Scientist: The target is a Rieske domain-containing protein from Catalimonadaceae: MKHIRLIMFASFSLKSKGLLSTLFLVSASFLLESCESDALYDPIPYVLVDETINLNNQEYLPLQRDGGYVEIIGGWKGILIYRENANTYRAFEKASPHRTDEVCAEIFVDPSGFFIKEGCDNSVYDFQGNPAGGVSQIPLRQYATQLDGRFLHIFNLN

The starting design is a 76-residue minibinder: NDEEDKRKLRFLSRIFKRLKRRREDLSKEQLKALLEYVEEMYERMSKHPDSEGARQVVKLLEEMMEFIREMIKEKQ

Predicted structure:
């Protein structure tokens, strides 16, 4: 029944100094893996993203200030673009990373402008895309950005 | 738990830093929305803070509420 139940784990030799490190690493890995990996459950279908926007266009005026944001058509439910500073823009998929396809299952910037909210529950995210409160433990899907003069290119990571 | 409290602390600290930088650019409505969020979290967490992390979050929330209220007063 359990022929590979980590008998190979014991092959790491209990006598090496790395054993204590290995035991801690295995324990830490086990603790990290005891929570379901958010990478295993991605409810958002793959969608090709290859968008270019001219930051000088009036519709993107909010991106002329740090902390400004706009939403554009693209991705699965839209793309939220956030300016962290003049050289750093972040792009997030608006579909909730939570396992739901309900109409409420999208993210949006809170009326304060300081964090991102989930429509279906009390989950919040920072502008790094990391879960920062509520029930979600899954980061926002993020798109790569590249700034070339006044043009911002948004495209799939990897 | 402790990971949750550390996450909240980092999150709120970043918000507070940005709030201080954006003093001139924020509307009264944005400040009121932020205050409502911070006040709601404070009310939940101040009742029974059960860890050092939770107490640190409560203290930060108190500082943030005071600062936001001052900013709202200034925008009259």
């Amino acid at each position: 029944m359990k022929h590979i139940r980590l008998i190979m784990f014991a092959s790491f030799s209990l006598k090496s100094k790395g054993l204590l490190s290995t035991l801690f690493l295995v324990s830490a890995s086990f603790l990290l893996e005891s929570c379901e990996s958010d990478a295993l459950y991605d409810p958002i279908p793959y969608v090709l993203v290859d968008e270019t926007i001219n930051l000088n266009n009036q519709e993107y005026l909010p991106l002329q200030r740090d902390g400004g944001y706009v939403e554009i058509i693209g991705g699965w439910k839209g793309i939220l673009i956030y300016r962290e500073n003049a050289n750093t823009y972040r792009a997030f998929e608006k579909a909730s990373p939570h396992r739901t396809d309900e109409v409420c299952a999208e993210i949006f910037v809170d009326p304060s402008g300081f964090f991102i909210k989930e429509g279906c529950d009390n989950s919040v995210y920072d502008f790094q895309g990391n879960p920062a409160g509520g029930v979600s433990q899954i980061p926002l899907r993020q798109y790569a950005t590249q700034l070339d003069g006044r043009f911002l290119h948004i495209f799939n990571l990897n | 738990n402790d990971e949750e409290d550390k996450r909240k602390l980092r999150f709120l600290s970043r918000i507070f830093k940005r709030l201080k930088r954006r003093r001139e650019d924020l509307s009264k409505e944005q400040l009121k929305a932020l205050l409502e969020y911070v006040e709601e979290m404070y009310e939940r967490m101040s009742k029974h803070p059960d860890s050092e992390g939770a107490r640190q979050v409560v203290k930060l929330l108190e500082e943030m509420m005071e600062f936001i209220r001052e900013m709202i007063k200034e925008k009259q």

How does it sit?

Colleague: Every structure and outcome here is predicted, not measured. Two binder helices lie against a site made mostly of target loops. On helix 1, F11 rests on the target's F115, V124, D126 and A132, and R14 forms a salt bridge with D126. R18 hydrogen-bonds to the target's Y82 and the backbone of G113 and F114, and leans on F114 and F127.

The binder's I15, L19, loop residue L26 and L34 of helix 2 gather around target F114. Also on helix 2, Q30, A33 and L34 meet target S112, A33 reaches P111, and Y37 lies against F115.

Scientist: Is the F11A+R14E mutant predicted to bind more or less avidly than this first reference?

Colleague: Far less avidly, with no reliable pose. Alanine removes the ring that covered target F115 and V124, and glutamate puts a negative charge where arginine paired with D126. This mutant can't separate those effects.

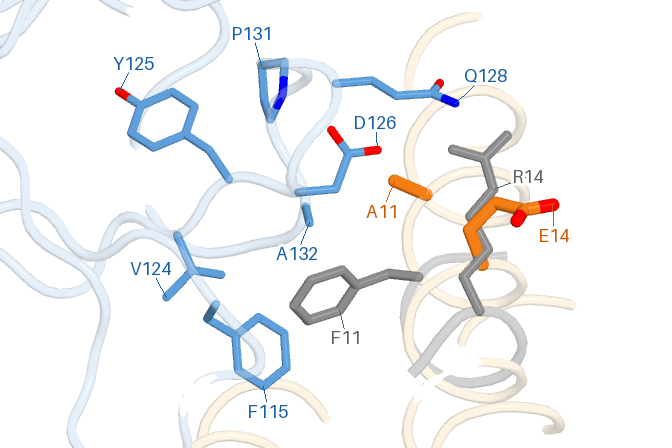
F11A+R14E near target F115, V124 and D126, with old side chains gray, new ones orange and target residues blue. The close-ups each come from a single predicted structure, whose polar contacts are dashed; the text goes by what most predictions agree on, which may be fewer bonds.

Scientist: What's the predicted verdict on F11E+R22F?

Colleague: Unfavorable: much weaker binding, and no dependable placement. R22, on helix 1, only grazed target D66, G67 and G113. I suspect F11E, which brings a carboxylate to a largely nonpolar patch beside target D126, but it isn't isolated.

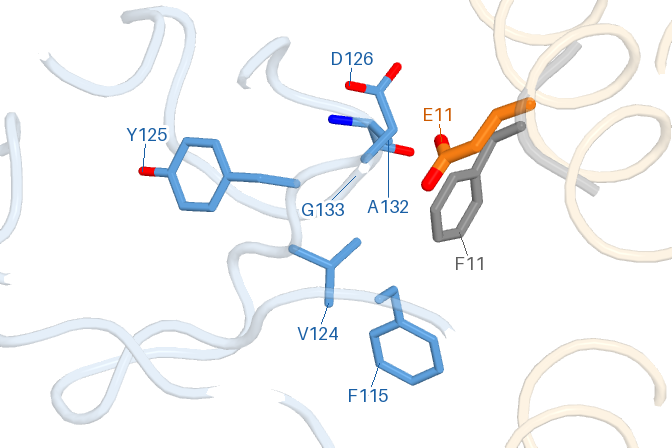
F11E overlaid on the reference pose, near target F115, V124 and D126.

Scientist: Does I15H weaken or strengthen the modelled association?

Colleague: It weakens it greatly, leaving the pose uncertain. Isoleucine lay against target F114, and a more polar, differently shaped imidazole probably fits that nonpolar cluster poorly.

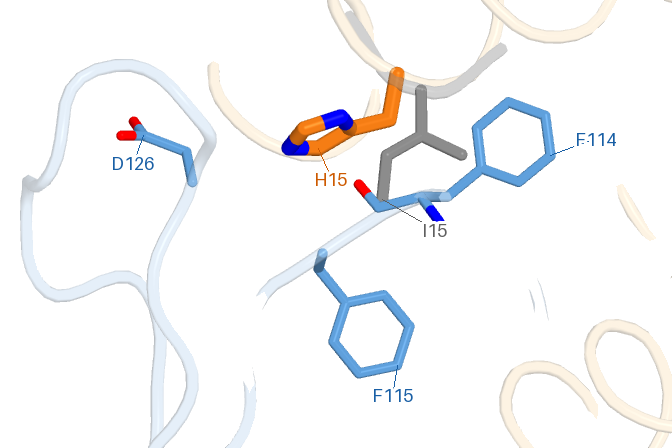
I15H overlaid on the reference pose, near target F114 and F115.

Scientist: Which way does predicted affinity move with F11L+I15K?

Colleague: Sharply downward, and the binder sits differently. L11 leaves the patch F11 occupied and merely brushes target D66, G67 and Y82. K15 still touches target F114 and hydrogen-bonds to the G113 backbone, but that apparently can't make up for the original packing.

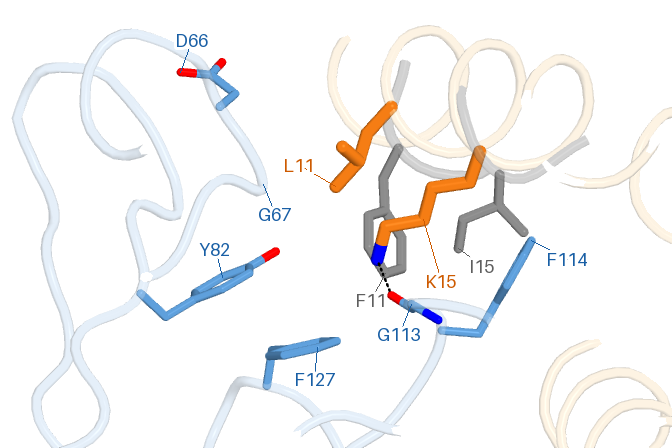
F11L+I15K near target G67, Y82, G113 and F114, with the old binder overlaid on the new pose.

Scientist: Would E4Q+L19Q be expected to strengthen the grip?

Colleague: No, it weakens it severely, and no clear pose emerges. E4, early in helix 1, had no lasting target contact, while L19 rested on target F114. A polar amide beside that ring is the likelier culprit, though both changed together.

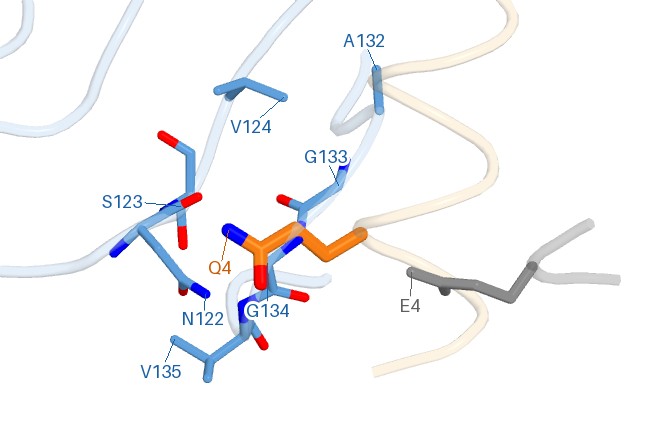
E4Q overlaid on the reference pose, with target N122, V124 and A132.

Scientist: Does L34K+Y37F bind more or less avidly in the model?

Colleague: Much less avidly, without a trustworthy pose. Lysine brings charge where leucine met target S112 and F114, while phenylalanine keeps the ring that lay on F115 but drops its hydroxyl. The charge looks more disruptive, but that is an inference.

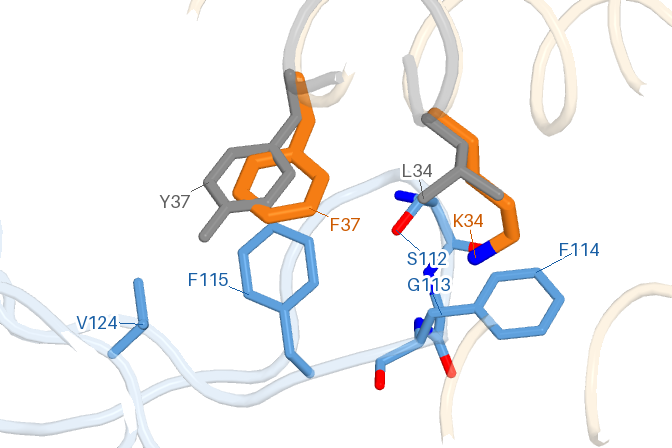
L34K+Y37F overlaid on the reference pose, near target S112, F114 and F115.

Scientist: What's the computed verdict on E4L+R22D?

Colleague: Favorable: stronger binding, so this becomes the reference and both substitutions carry forward. L4, like E4, makes no steady target contact, and D22 gives up arginine's glancing touch on target D66, G67 and G113. The binder's R18 even loses its hydrogen bond to the F114 backbone and its packing on F127. The contacts don't explain the gain, and neither substitution can take sole credit.

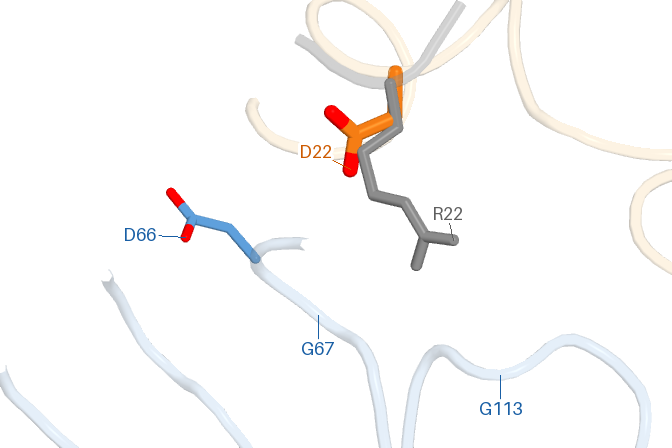
R22D with target D66, G67 and G113.

Scientist: Does Q30L weaken or strengthen the predicted association?

Colleague: It weakens it drastically, and the placement becomes unreliable. Glutamine both touched target S112 and hydrogen-bonded to its backbone. Leucine's side chain can't make that bond, which suggests this spot needs a polar partner.

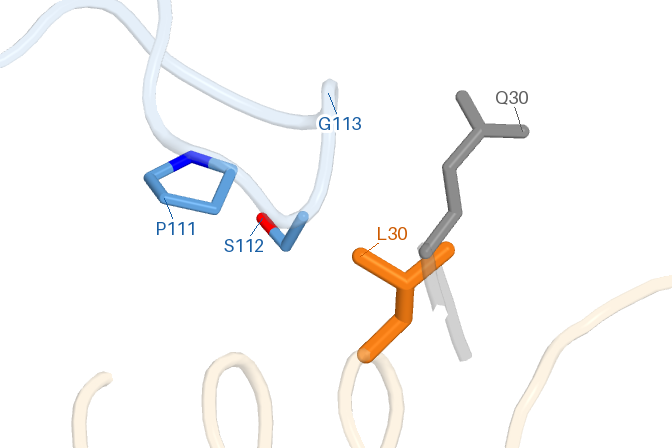
Q30L near target P111, S112 and G113.

Scientist: Where does the modelled affinity go with R14P?

Colleague: Nowhere; it stays about level. The salt bridge to target D126 disappears and proline makes no lasting contact, so the bridge seems dispensable. Proline usually strains a helix, though, so I would be cautious about generalizing its tolerance here.

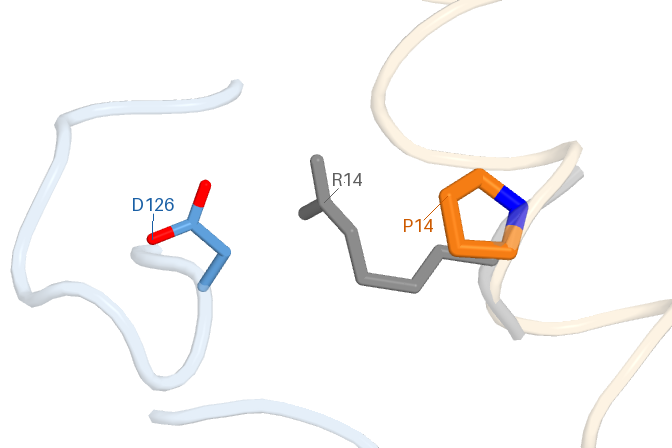
R14P with target D126.

Scientist: Would R18A+L19P tighten the predicted grip?

Colleague: No, it loosens it greatly, with no convincing pose. Alanine can't supply arginine's hydrogen bond to the target's G113 backbone, both substitutions remove side chains that lay on F114, and proline may distort helix 1. Any of these could contribute.

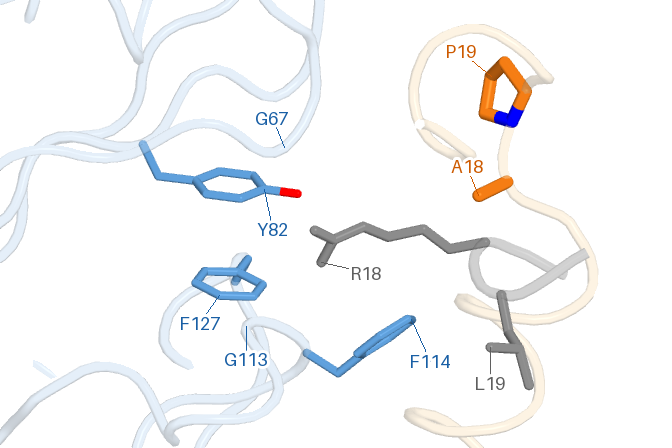
R18A+L19P overlaid on the reference pose, near target G113 and F114.

Scientist: Should F11V+L34Y bind more or less avidly than the reference?

Colleague: Far less avidly, by prediction, and its position is unresolved. Valine offers less surface than the ring that covered target F115, D126 and A132, while tyrosine may crowd F114 where leucine fitted. Both are fairly hydrophobic, so shape may matter too.

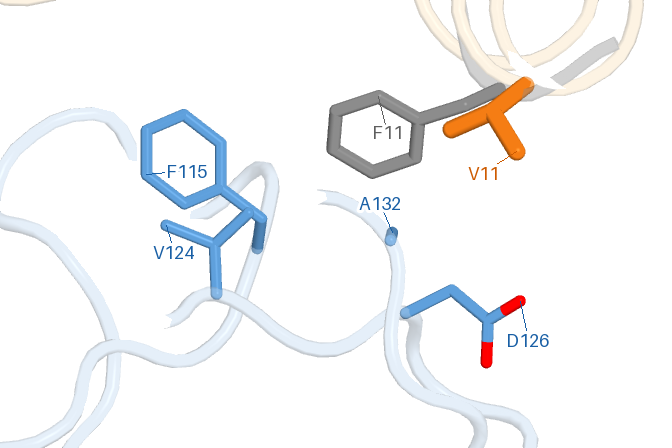
F11V overlaid on the reference pose, near target F115, D126 and A132.

Scientist: And the predicted verdict on R14V+A33L?

Colleague: Indifferent: no real change, so the reference stays. Valine drops the salt bridge to target D126, and leucine meets P111 and S112 just as alanine did. Position 33 seems to have room for more bulk.

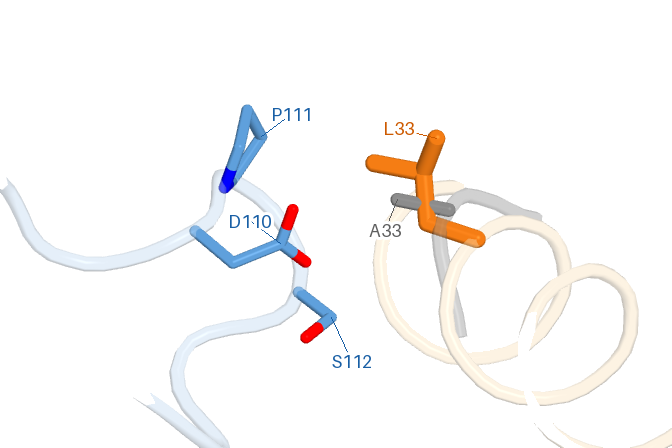
A33L near target D110, P111 and S112.

Scientist: Does I15W+Y37W weaken or strengthen the computed association?

Colleague: It weakens it markedly, and no pose is credible. Isoleucine sat against target F114 and tyrosine against F115. The large indoles may not fit there, though either alone could be responsible.

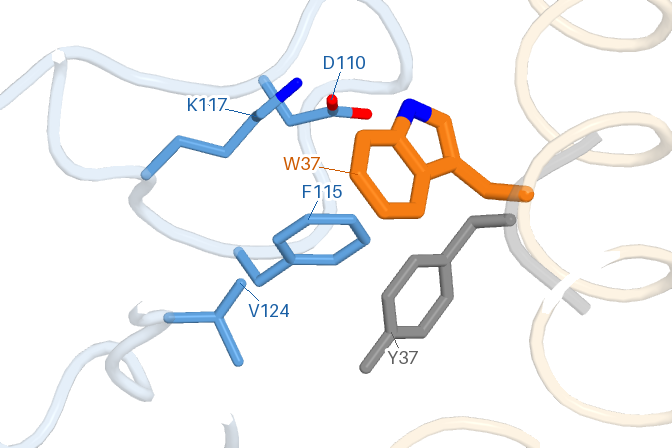
Y37W overlaid on the reference pose, near target F115 and V124.

Scientist: Which direction does predicted affinity take with R18Y?

Colleague: Steeply downward. Tyrosine still lies against target F114, but the hydrogen bond to the G113 backbone is gone. A rigid ring presumably can't place a donor where arginine's flexible chain does.

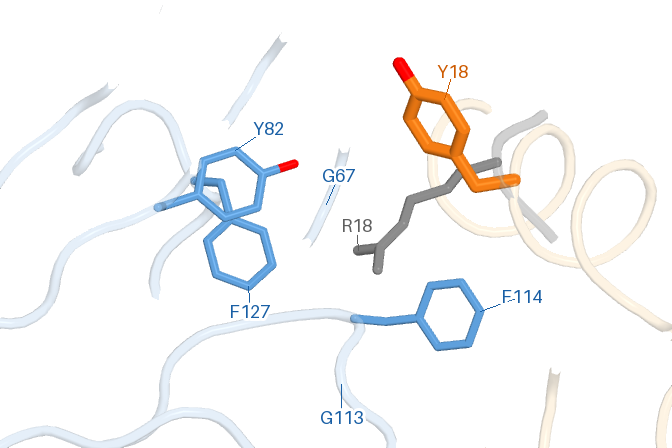
R18Y near target Y82, G113 and F114.

Scientist: Would A33H strengthen the modelled grip?

Colleague: No, binding stays roughly where it was. Histidine touches target P111 and S112, as alanine and leucine did, so this position appears to accept polarity as well as size.

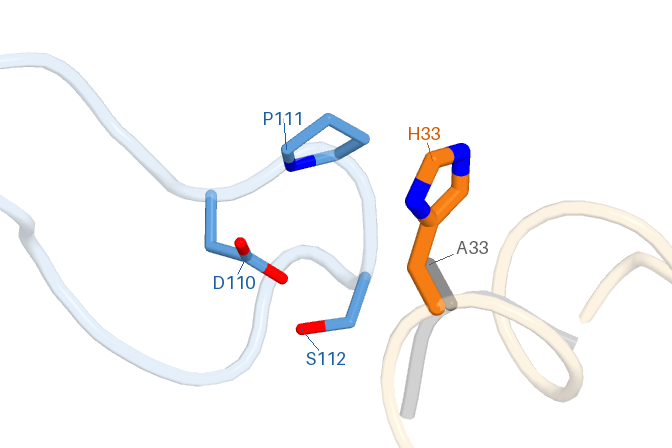
A33H near target D110, P111 and S112.

Scientist: Is R18L expected to bind more or less avidly?

Colleague: Less avidly, though the drop is smaller than with tyrosine. Leucine also keeps contact with target F114 and loses the bond to G113. Together these mutants suggest that packing alone can't replace arginine's hydrogen bond, and perhaps its charge.

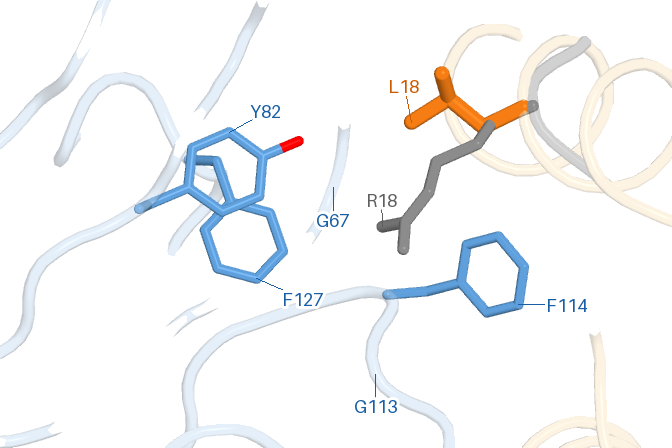
R18L near target Y82, G113 and F114.

Scientist: What verdict do the predictions give R14F?

Colleague: Indifferent: about the same binding. The ring finds no steady partner, and losing the bridge to target D126 again costs little. Exposed salt bridges often add little because water competes for both charges, which may apply here.

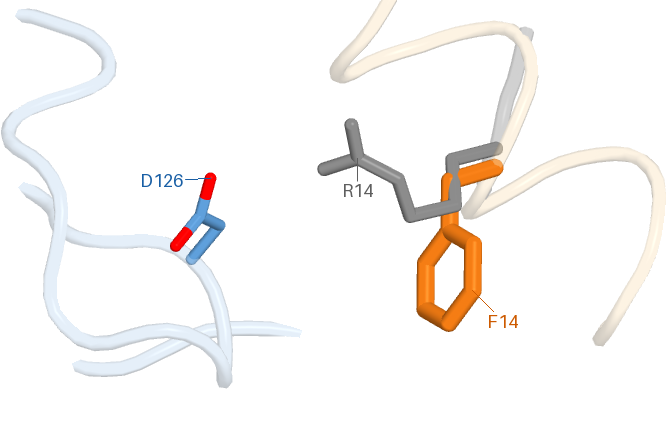
R14F with target D126.

Scientist: Does K8M weaken or strengthen the predicted association?

Colleague: It strengthens it, and becomes the reference. K8, on helix 1, had no lasting target contact, whereas methionine lightly touches target A132 and G133. The binder's F11 and Y37 also gain packing on target V124. An uncharged, flexible side chain may help the edge of this nonpolar patch settle.

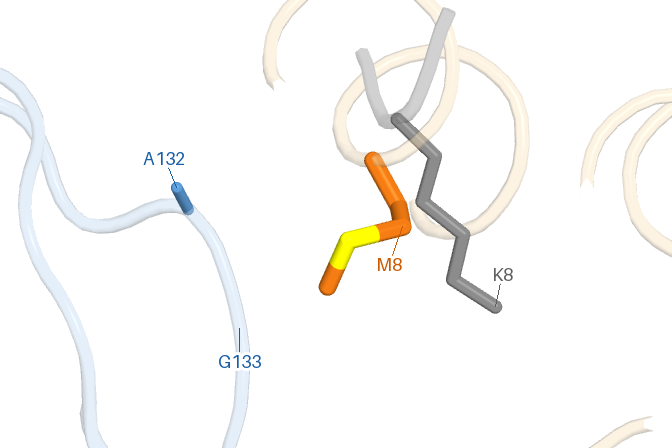
K8M near target A132 and G133.

Scientist: Which design comes out best overall?

Colleague: The one carrying E4L+K8M+R22D, which has a confidently modelled interface and is predicted to bind better than the start: NDELDKRMLRFLSRIFKRLKRDREDLSKEQLKALLEYVEEMYERMSKHPDSEGARQVVKLLEEMMEFIREMIKEKQ

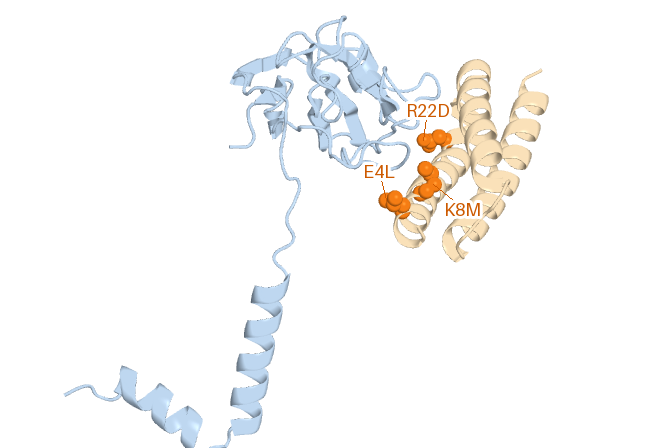
The final complex, with the target pale blue, the binder pale orange and side chains that differ from the start as orange spheres.

Scientist: So what does this target want from a binder?

Colleague: The predictions favor well-fitted nonpolar cover for its F114, F115 and V124. The binder's I15, L19, L26 and L34 supply aliphatic side chains around F114, while F11 and Y37 lay rings on F115 and V124. Of these, only I15 is changed alone and L26 is never changed, so their individual importance is less certain.

They also favor hydrogen bonds to the target's loop backbone, from binder R18 to G113 and Q30 to S112, along with methionine at binder position 8 and the L4 and D22 pair. Binder positions 14 and 33 tolerate variety without gaining from it. On this evidence, avoid polar, charged or oversized replacements in the nonpolar cluster, shrinking F11, and trading the hydrogen bonds of R18 or Q30 for packing alone.